# Mutating a minibinder against ZrgA

The target was a ZrgA family zinc uptake protein from Bowmanella denitrificans.

Target sequence: MNNSHWLRLALILCLSPSAYAQQHTHGQGELLIAQDGERWHLQLILPAADALGFEHEAKTSEQKKAQHHLAHKLTHNAGVVQLAGQCSLVSAEHSLQAVDNQNHPHKHHEHHEHHDDNEQHHEHRHSNIEVTYQYDCASAVTQLSLPLFESMPSLSLIKAQWLTDKGQGVANLTSSQPYIAW

Starting binder: DEDEEELLRIIKRIAVRMRPYWRVVERAVKLLLEAMEDEDAVLEILREAFPDNPRYRKAKRLVKELMRRR

A model of the two together, with the target as the first chain:
């Protein structure tokens, strides 16, 4: 009577690929945590509506300022994620960095033959903001906390999943309990 | 068992999202094999996780090497 083997097989066969590109729930983000020795990898996935207040391409000066401020905050890290382990940030990459390189010296663009996309109210790419951090931690990491909840009041939940030297697990992080302890 | 399902989901997601970091992927594959003890089932998960052929082949070689020790 070994039902556990069949449950394992059924579980595996029922796991659809997570190939969906951009499924997200408003108010809900994700955090992936992977440890490789002293190197910690974090990937944070936030709905744009909760992180910026809008999901479309920034158009007004206020929206562009909000996007710039968020990009700055994500790059500086400390108002986003904190690790207790004598950690040094090795890299910070996020999806907002690409939008700041919109200067284009017009050399010979006298004709924009395709203005037809001028109704570019396709500005929204109902998208997540993705952030990837890497750290080197000199000590065991005993806690991760998310100060970002303080600046994103519409964000109600971040589902964390981790694989560390202490094993693997999940946690639901909220503004009232914005940490994982290990 | 739902705890096993959760573990497999975590491992698969980390393998996909952390795929540039091969040592993380390698550890995830080892844990997956320990949980399932079924080479073909693991390979099916990895085919879905790594749709590009070079990464899938690397992961498949790792699975084959780990299974030889058993």
């Amino acid at each position: 009577m070994n039902n556990s083997h069949w449950l394992r097989l059924a579980l595996i066969l029922c796991l659809s690929p997570s190939a969906y590109a951009q499924q997200h729930t408003h108010g809900q983000g994700e955090l992936l945590i992977a440890q490789d020795g002293e190197r910690w990898h974090l990937q944070l996935i936030l709905p744009a509506a909760d992180a910026l207040g809008f999901e479309h391409e920034a158009k007004t000066s206020e929206q562009k300022k909000a996007q710039h401020h968020l990009a700055h905050k994500l790059t500086h890290n400390a108002g986003v994620v904190q690790l207790a382990g004598q950690c040094s940030l090795v890299s910070a990459e996020h999806s907002l960095q690409a939008v700041d390189n919109q200067n284009h010296p017009h050399k010979h663009h006298e004709h924009h033959e395709h203005h037809d996309d001028n109704e570019q109210h396709h500005e929204h790419r109902h998208s997540n903001i993705e952030v990837t951090y890497q750290y080197d931690c000199a000590s065991a990491v005993t806690q991760l906390s998310l100060p970002l909840f303080e600046s994103m009041p519409s964000l109600s939940l971040i589902k964390a999943q981790w694989l560390t030297d202490k094993g693997q697990g999940v946690a639901n992080l909220t503004s009232s309990q914005p940490y994982i302890a290990w | 068992d739902e705890d096993e399902e959760e573990l497999l989901r975590i491992i698969k997601r980390i393998a996909v999202r952390m795929r540039p970091y091969w040592r993380v992927v390698e550890r995830a594959v080892k844990l997956l094999l320990e949980a399932m003890e079924d080479e073909d089932a693991v390979l099916e998960i990895l085919r879905e996780a790594f749709p590009d052929n070079p990464r899938y082949r690397k992961a498949k070689r790792l699975v084959k090497e780990l299974m030889r020790r058993r």

All structures and binding outcomes here were computed, and none was checked by experiment.

## Round 1: arginine 17 to tyrosine, arginine 27 to glutamine

The binder's Arg17 touched target Leu32, hydrogen-bonded to Gln43 and paired with Glu130. Its Arg27 contacted target Leu163, the Thr164 backbone and Asp165.

Predicted binding was sharply reduced, and no reliable complex emerged. A rigid ring may have fitted poorly at 17, or glutamine may have been a weak substitute for the charge at 27.

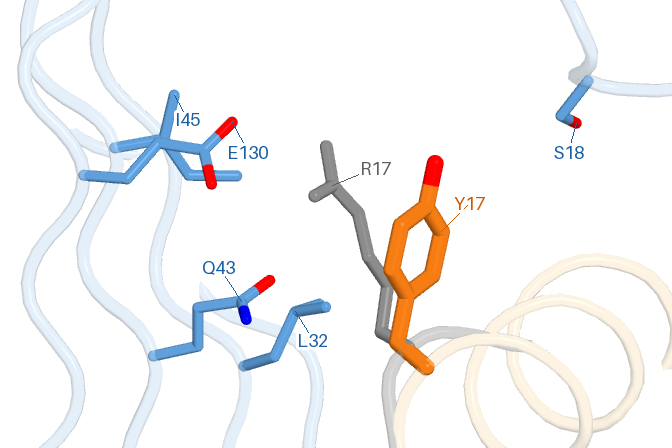
Arginine 17 (gray) to tyrosine (orange), overlaid on the parent's pose near target Leu32, Gln43 and Glu130 (blue). Each close-up shows one of several predicted models, with close polar atoms joined by dashes; the text counts only contacts that most of the models share.

## Round 2: arginine 23 to histidine, alanine 35 to aspartate

The binder's Arg23 formed a salt bridge with target Asp36, while its Ala35 made no lasting contact.

The calculation strongly disfavored the pair and left the placement uncertain. Histidine, shorter and mostly neutral, probably could not sustain the bridge, though the new aspartate may also have disturbed the binder's helix.

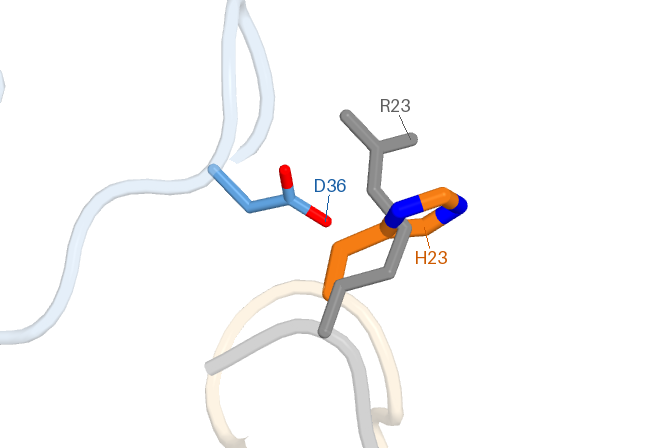
Arginine 23 to histidine, with target Asp36.

## Round 3: valine 24 to isoleucine, alanine 28 to serine

In the binder's second helix, Val24 rested on target Ala34 and Ala28 grazed target Leu163.

Predicted binding was essentially unchanged, so the parent sequence stayed. Ile24 additionally reached target Asp36 and His41, while Ser28 remained peripheral. The extra contact brought no evident benefit.

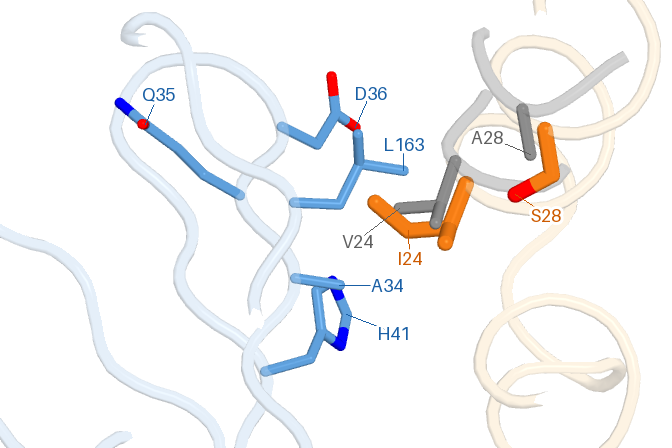
Valine 24 to isoleucine and alanine 28 to serine, with target Ala34, Asp36, His41 and Leu163.

## Round 4: glutamate 2 to leucine, methionine 18 to phenylalanine

The binder's Glu2 had no stable partner. Met18, in its first helix, lay against target Leu32, Ala34 and His41.

This was a large predicted gain, and the variant became the parent sequence. Phe18 kept methionine's partners and added target Leu42 and Gln43, while Leu2 met target Gln168 and Gly169. Nearby, binder Glu6 and Ile10 lost touch with target Val170. The broad ring plausibly covered the strands better, but either mutation could have contributed.

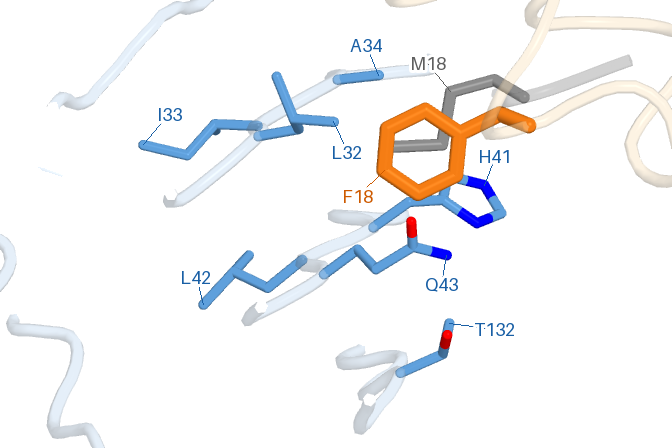
Methionine 18 to phenylalanine, with target Leu32, Ala34, His41, Leu42 and Gln43.

## Round 5: arginine 13 to asparagine, arginine 17 to alanine

The binder's Arg13 and Arg17 both touched target Leu32 and formed salt bridges to target Glu30 and Glu130, respectively.

Predicted binding improved, and both mutations were carried forward. Asn13 hydrogen-bonded to target Gln161, and Ala17 still touched Leu32 and Gln43. Binder Ile10 regained target Val170, and Phe18 reached target Ile33. Shorter side chains may have let the helix settle more snugly, outweighing the lost bridges.

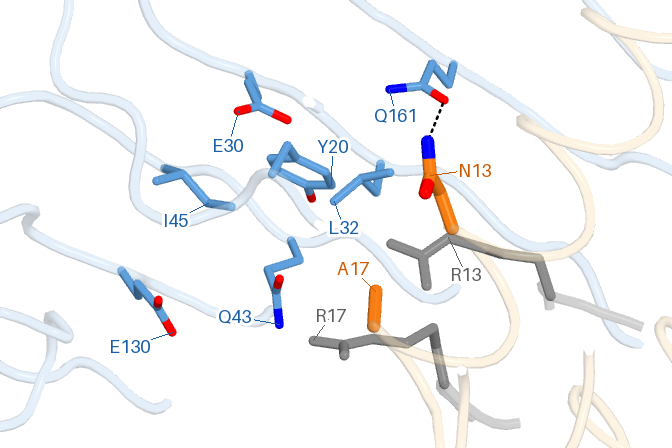
Arginine 13 to asparagine and arginine 17 to alanine, with target Glu30, Leu32, Gln43, Glu130 and Gln161.

## Round 6: arginine 9 to glutamate, tryptophan 22 to leucine

The binder's Arg9 only brushed target Gln161, and its Trp22 had no consistent target contact.

The variant was inferior by the score and was dropped. Neither new residue engaged the target, yet the binder shifted and Ile10 lost target Val170. An indirect effect through charge or the binder's own packing was possible.

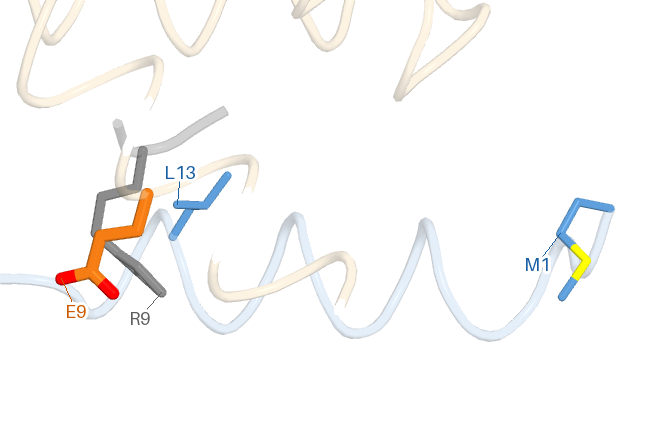
Arginine 9 to glutamate, with target Met1 and Leu13.

## Round 7: aspartate 1 to glycine, tyrosine 21 to alanine

The binder's Asp1 made no regular contact. Tyr21, in the loop between its first two helices, leaned on target His41 and hydrogen-bonded to Gln134.

These mutations were expected to hurt and were not kept. Gly1 stayed disengaged, and Ala21 scarcely reached target His41. Losing the ring and its hydroxyl was the likelier cause.

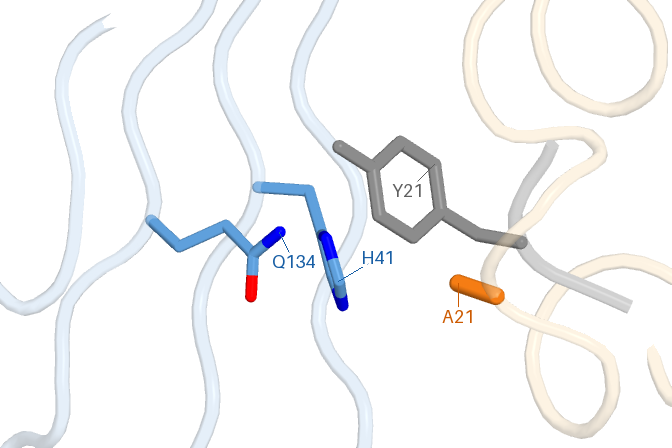
Tyrosine 21 to alanine, with target His41 and Gln134.

## Round 8: valine 24 to threonine, leucine 31 to valine

The binder's Val24 sat against target Ala34 and His41, and its Leu31 against target Leu163.

A large predicted loss followed. Both replacements made only glancing contacts, and Phe18 lost target Ile33. Adding polarity at 24 and shortening 31 probably loosened the second helix's hydrophobic packing.

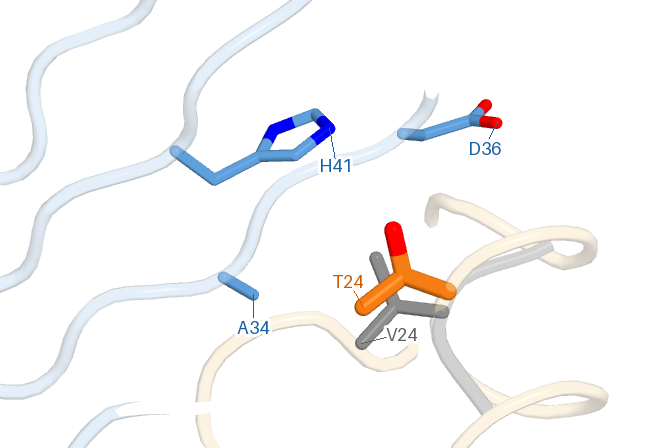
Valine 24 to threonine, with target Ala34, Asp36 and His41.

## Round 9: glutamate 6 to asparagine, tyrosine 21 to glutamine

The binder's Glu6 had no steady partner in this parent sequence, whereas Tyr21 engaged target His41 and Gln134.

The pair was heavily disfavored by the calculation. Asn6 found no partner. Gln21 touched target His41 but missed Gln134, and binder Val24 lost His41. A flexible amide seemed a poor replacement for the ring, although asparagine could also have weakened the first helix.

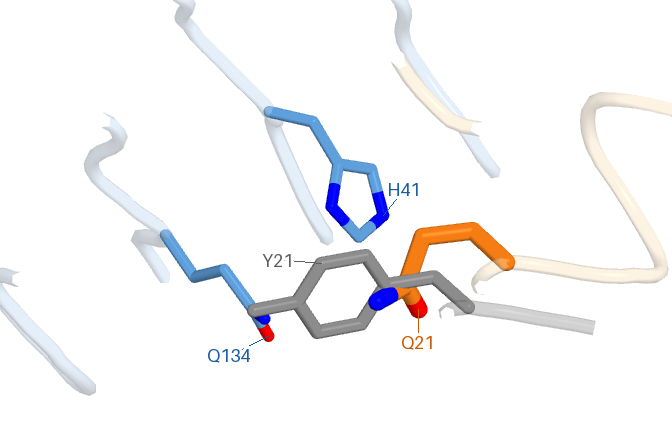
Tyrosine 21 to glutamine, with target His41 and Gln134.

## Round 10: glutamate 6 to leucine, arginine 27 to tyrosine

While the binder's Glu6 lacked a partner, Arg27 hydrogen-bonded to the backbone of target Gln35 and Thr164 and paired with Asp165.

Predicted binding was reduced. Leu6 gained no contact, and Tyr27 simply lay on target Leu163. That packing apparently could not replace arginine's charge and hydrogen bonds.

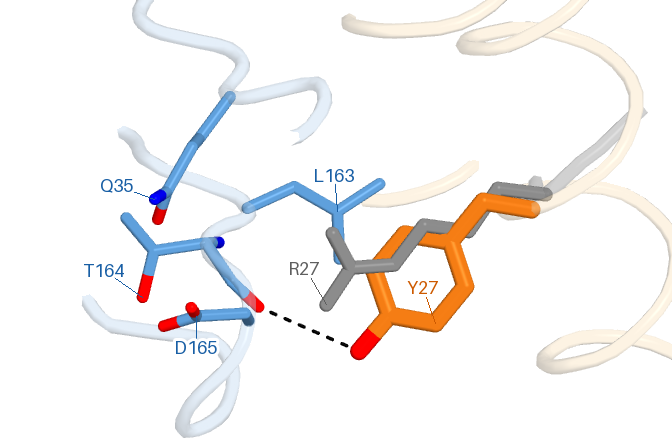
Arginine 27 to tyrosine, with target Gln35, Leu163, Thr164 and Asp165.

## Round 11: phenylalanine 18 to alanine, arginine 27 to glutamine

The binder's Phe18 covered target Leu32 through Ala34 and His41 through Gln43. Arg27 held target Asp165 and nearby backbone.

The result was far inferior by the score, with no dependable binding geometry. Removing the central ring and the charged anchor together probably left too little to position the binder.

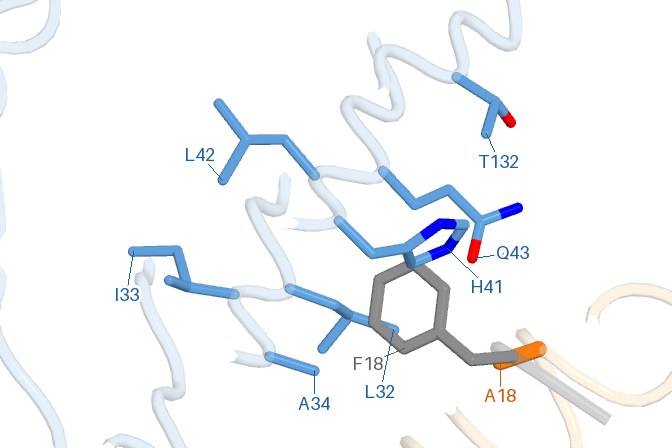
Phenylalanine 18 to alanine, with target Leu32, Ile33, Ala34, His41, Leu42 and Gln43.

## Round 12: alanine 17 to isoleucine, leucine 62 to isoleucine

The binder's Ala17 touched target Leu32 and Gln43. Leu62, in its fourth helix, was outside the interface.

The calculation showed a steep predicted loss. Ile17 kept the same partners and Ile62 had none, so the contacts did not explain it. Beta-branched isoleucine may have crowded the interface at 17 or strained either helix.

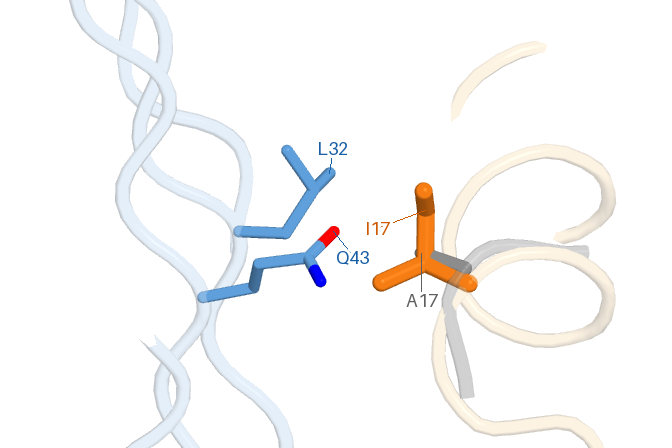
Alanine 17 to isoleucine, with the parent overlaid on the new pose beside target Leu32 and Gln43.

## Round 13: alanine 17 to tryptophan, phenylalanine 18 to isoleucine

The binder's Ala17 and Phe18 shared target Leu32 and Gln43, with the ring extending to Ala34 and His41.

These mutations were expected to hurt badly, and the complex could not be modelled with confidence. Tryptophan was plausibly too bulky at 17, and isoleucine too compact to stand in for the ring.

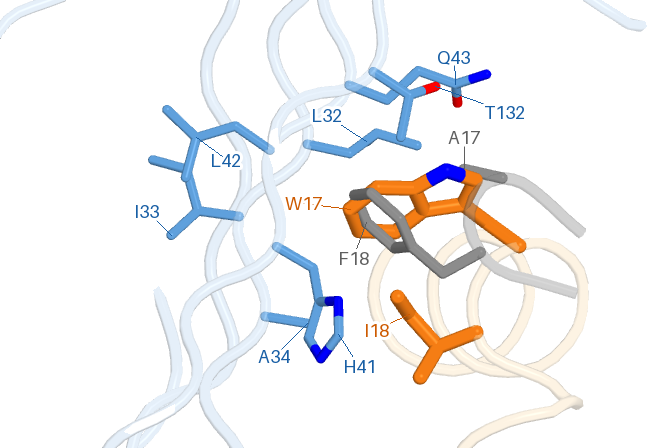
Alanine 17 to tryptophan and phenylalanine 18 to isoleucine, with target Leu32, Ala34, His41 and Gln43.

## Round 14: alanine 17 to phenylalanine, phenylalanine 18 to glutamine

In the parent sequence, Ala17 sat on target Leu32 and Gln43, beside the strand surface covered by Phe18.

Predicted binding was greatly reduced. The binder moved, with Phe17 touching those same target residues and Gln18 making no sustained contact. A ring one position earlier apparently could not do the same job.

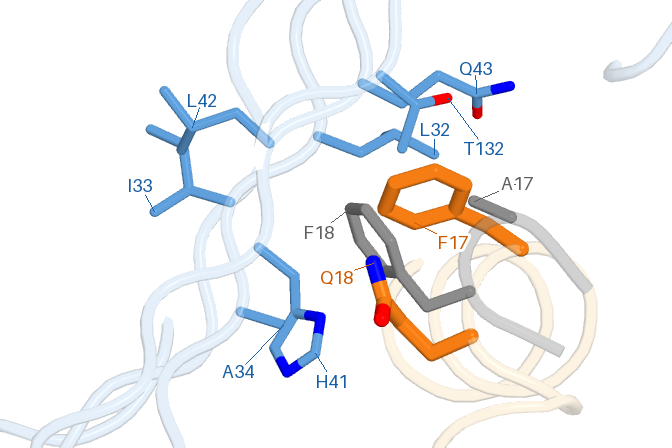
Alanine 17 to phenylalanine and phenylalanine 18 to glutamine, with target Leu32, Ala34, His41 and Gln43.

## Round 15: arginine 9 to glutamate, tyrosine 21 to asparagine

The binder's Arg9 skimmed target Gln161, and its Tyr21 contacted target His41 and Gln134.

The calculation strongly disfavored this combination. Glu9 remained marginal, while Asn21 hydrogen-bonded to target His41 but lost Gln134. Asparagine was probably too short, though the charge reversal at 9 may have contributed.

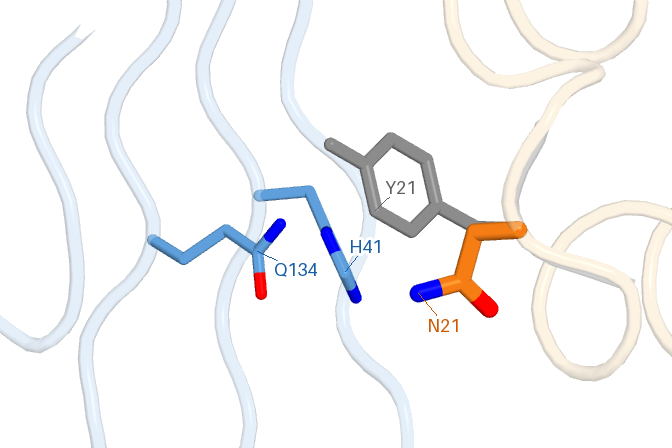
Tyrosine 21 to asparagine, with target His41 and Gln134.

## The final design and what the predictions favored

The best design came from round 5 and carried Leu2, Asn13, Ala17 and Phe18. It was far superior to the start by the score, with a confidently modelled interface.

Final binder: DLDEEELLRIIKNIAVAFRPYWRVVERAVKLLLEAMEDEDAVLEILREAFPDNPRYRKAKRLVKELMRRR

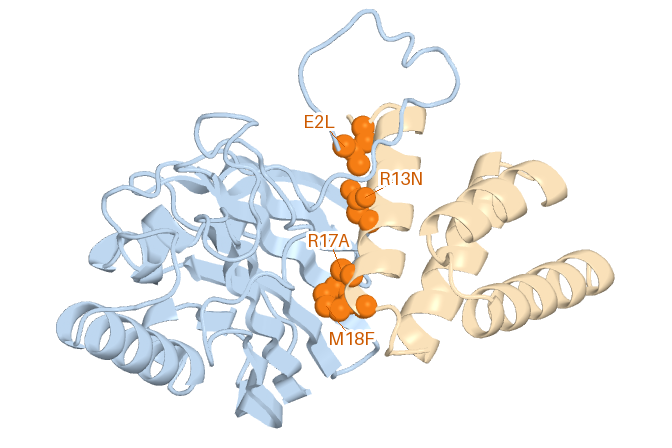
The final complex, with the target pale blue, the binder pale orange and the mutated side chains as orange spheres.

Because mutations came in pairs, individual preferences remained inferences. The predictions favored phenylalanine at binder position 18, spread over the target strands around Leu32 and His41, with a small alanine beside it at 17. They also favored Tyr21 against target His41 and Gln134, Arg23 at target Asp36, and Arg27 at target Asp165 and the neighboring backbone.

Hydrophobic support came from valine or isoleucine at binder position 24, from Ile14 and Leu31 on target Leu163, and from Leu2, Leu7 and Ile10 around target Gln168 and Val170. A short polar residue at 13 suited target Gln161, and the salt bridges to target Glu30 and Glu130 appeared dispensable.

The predictions argued against aromatic or beta-branched residues at binder position 17, removing the rings at 18 or 21, giving up the arginines at 23 or 27, and making 24 polar while shortening 31.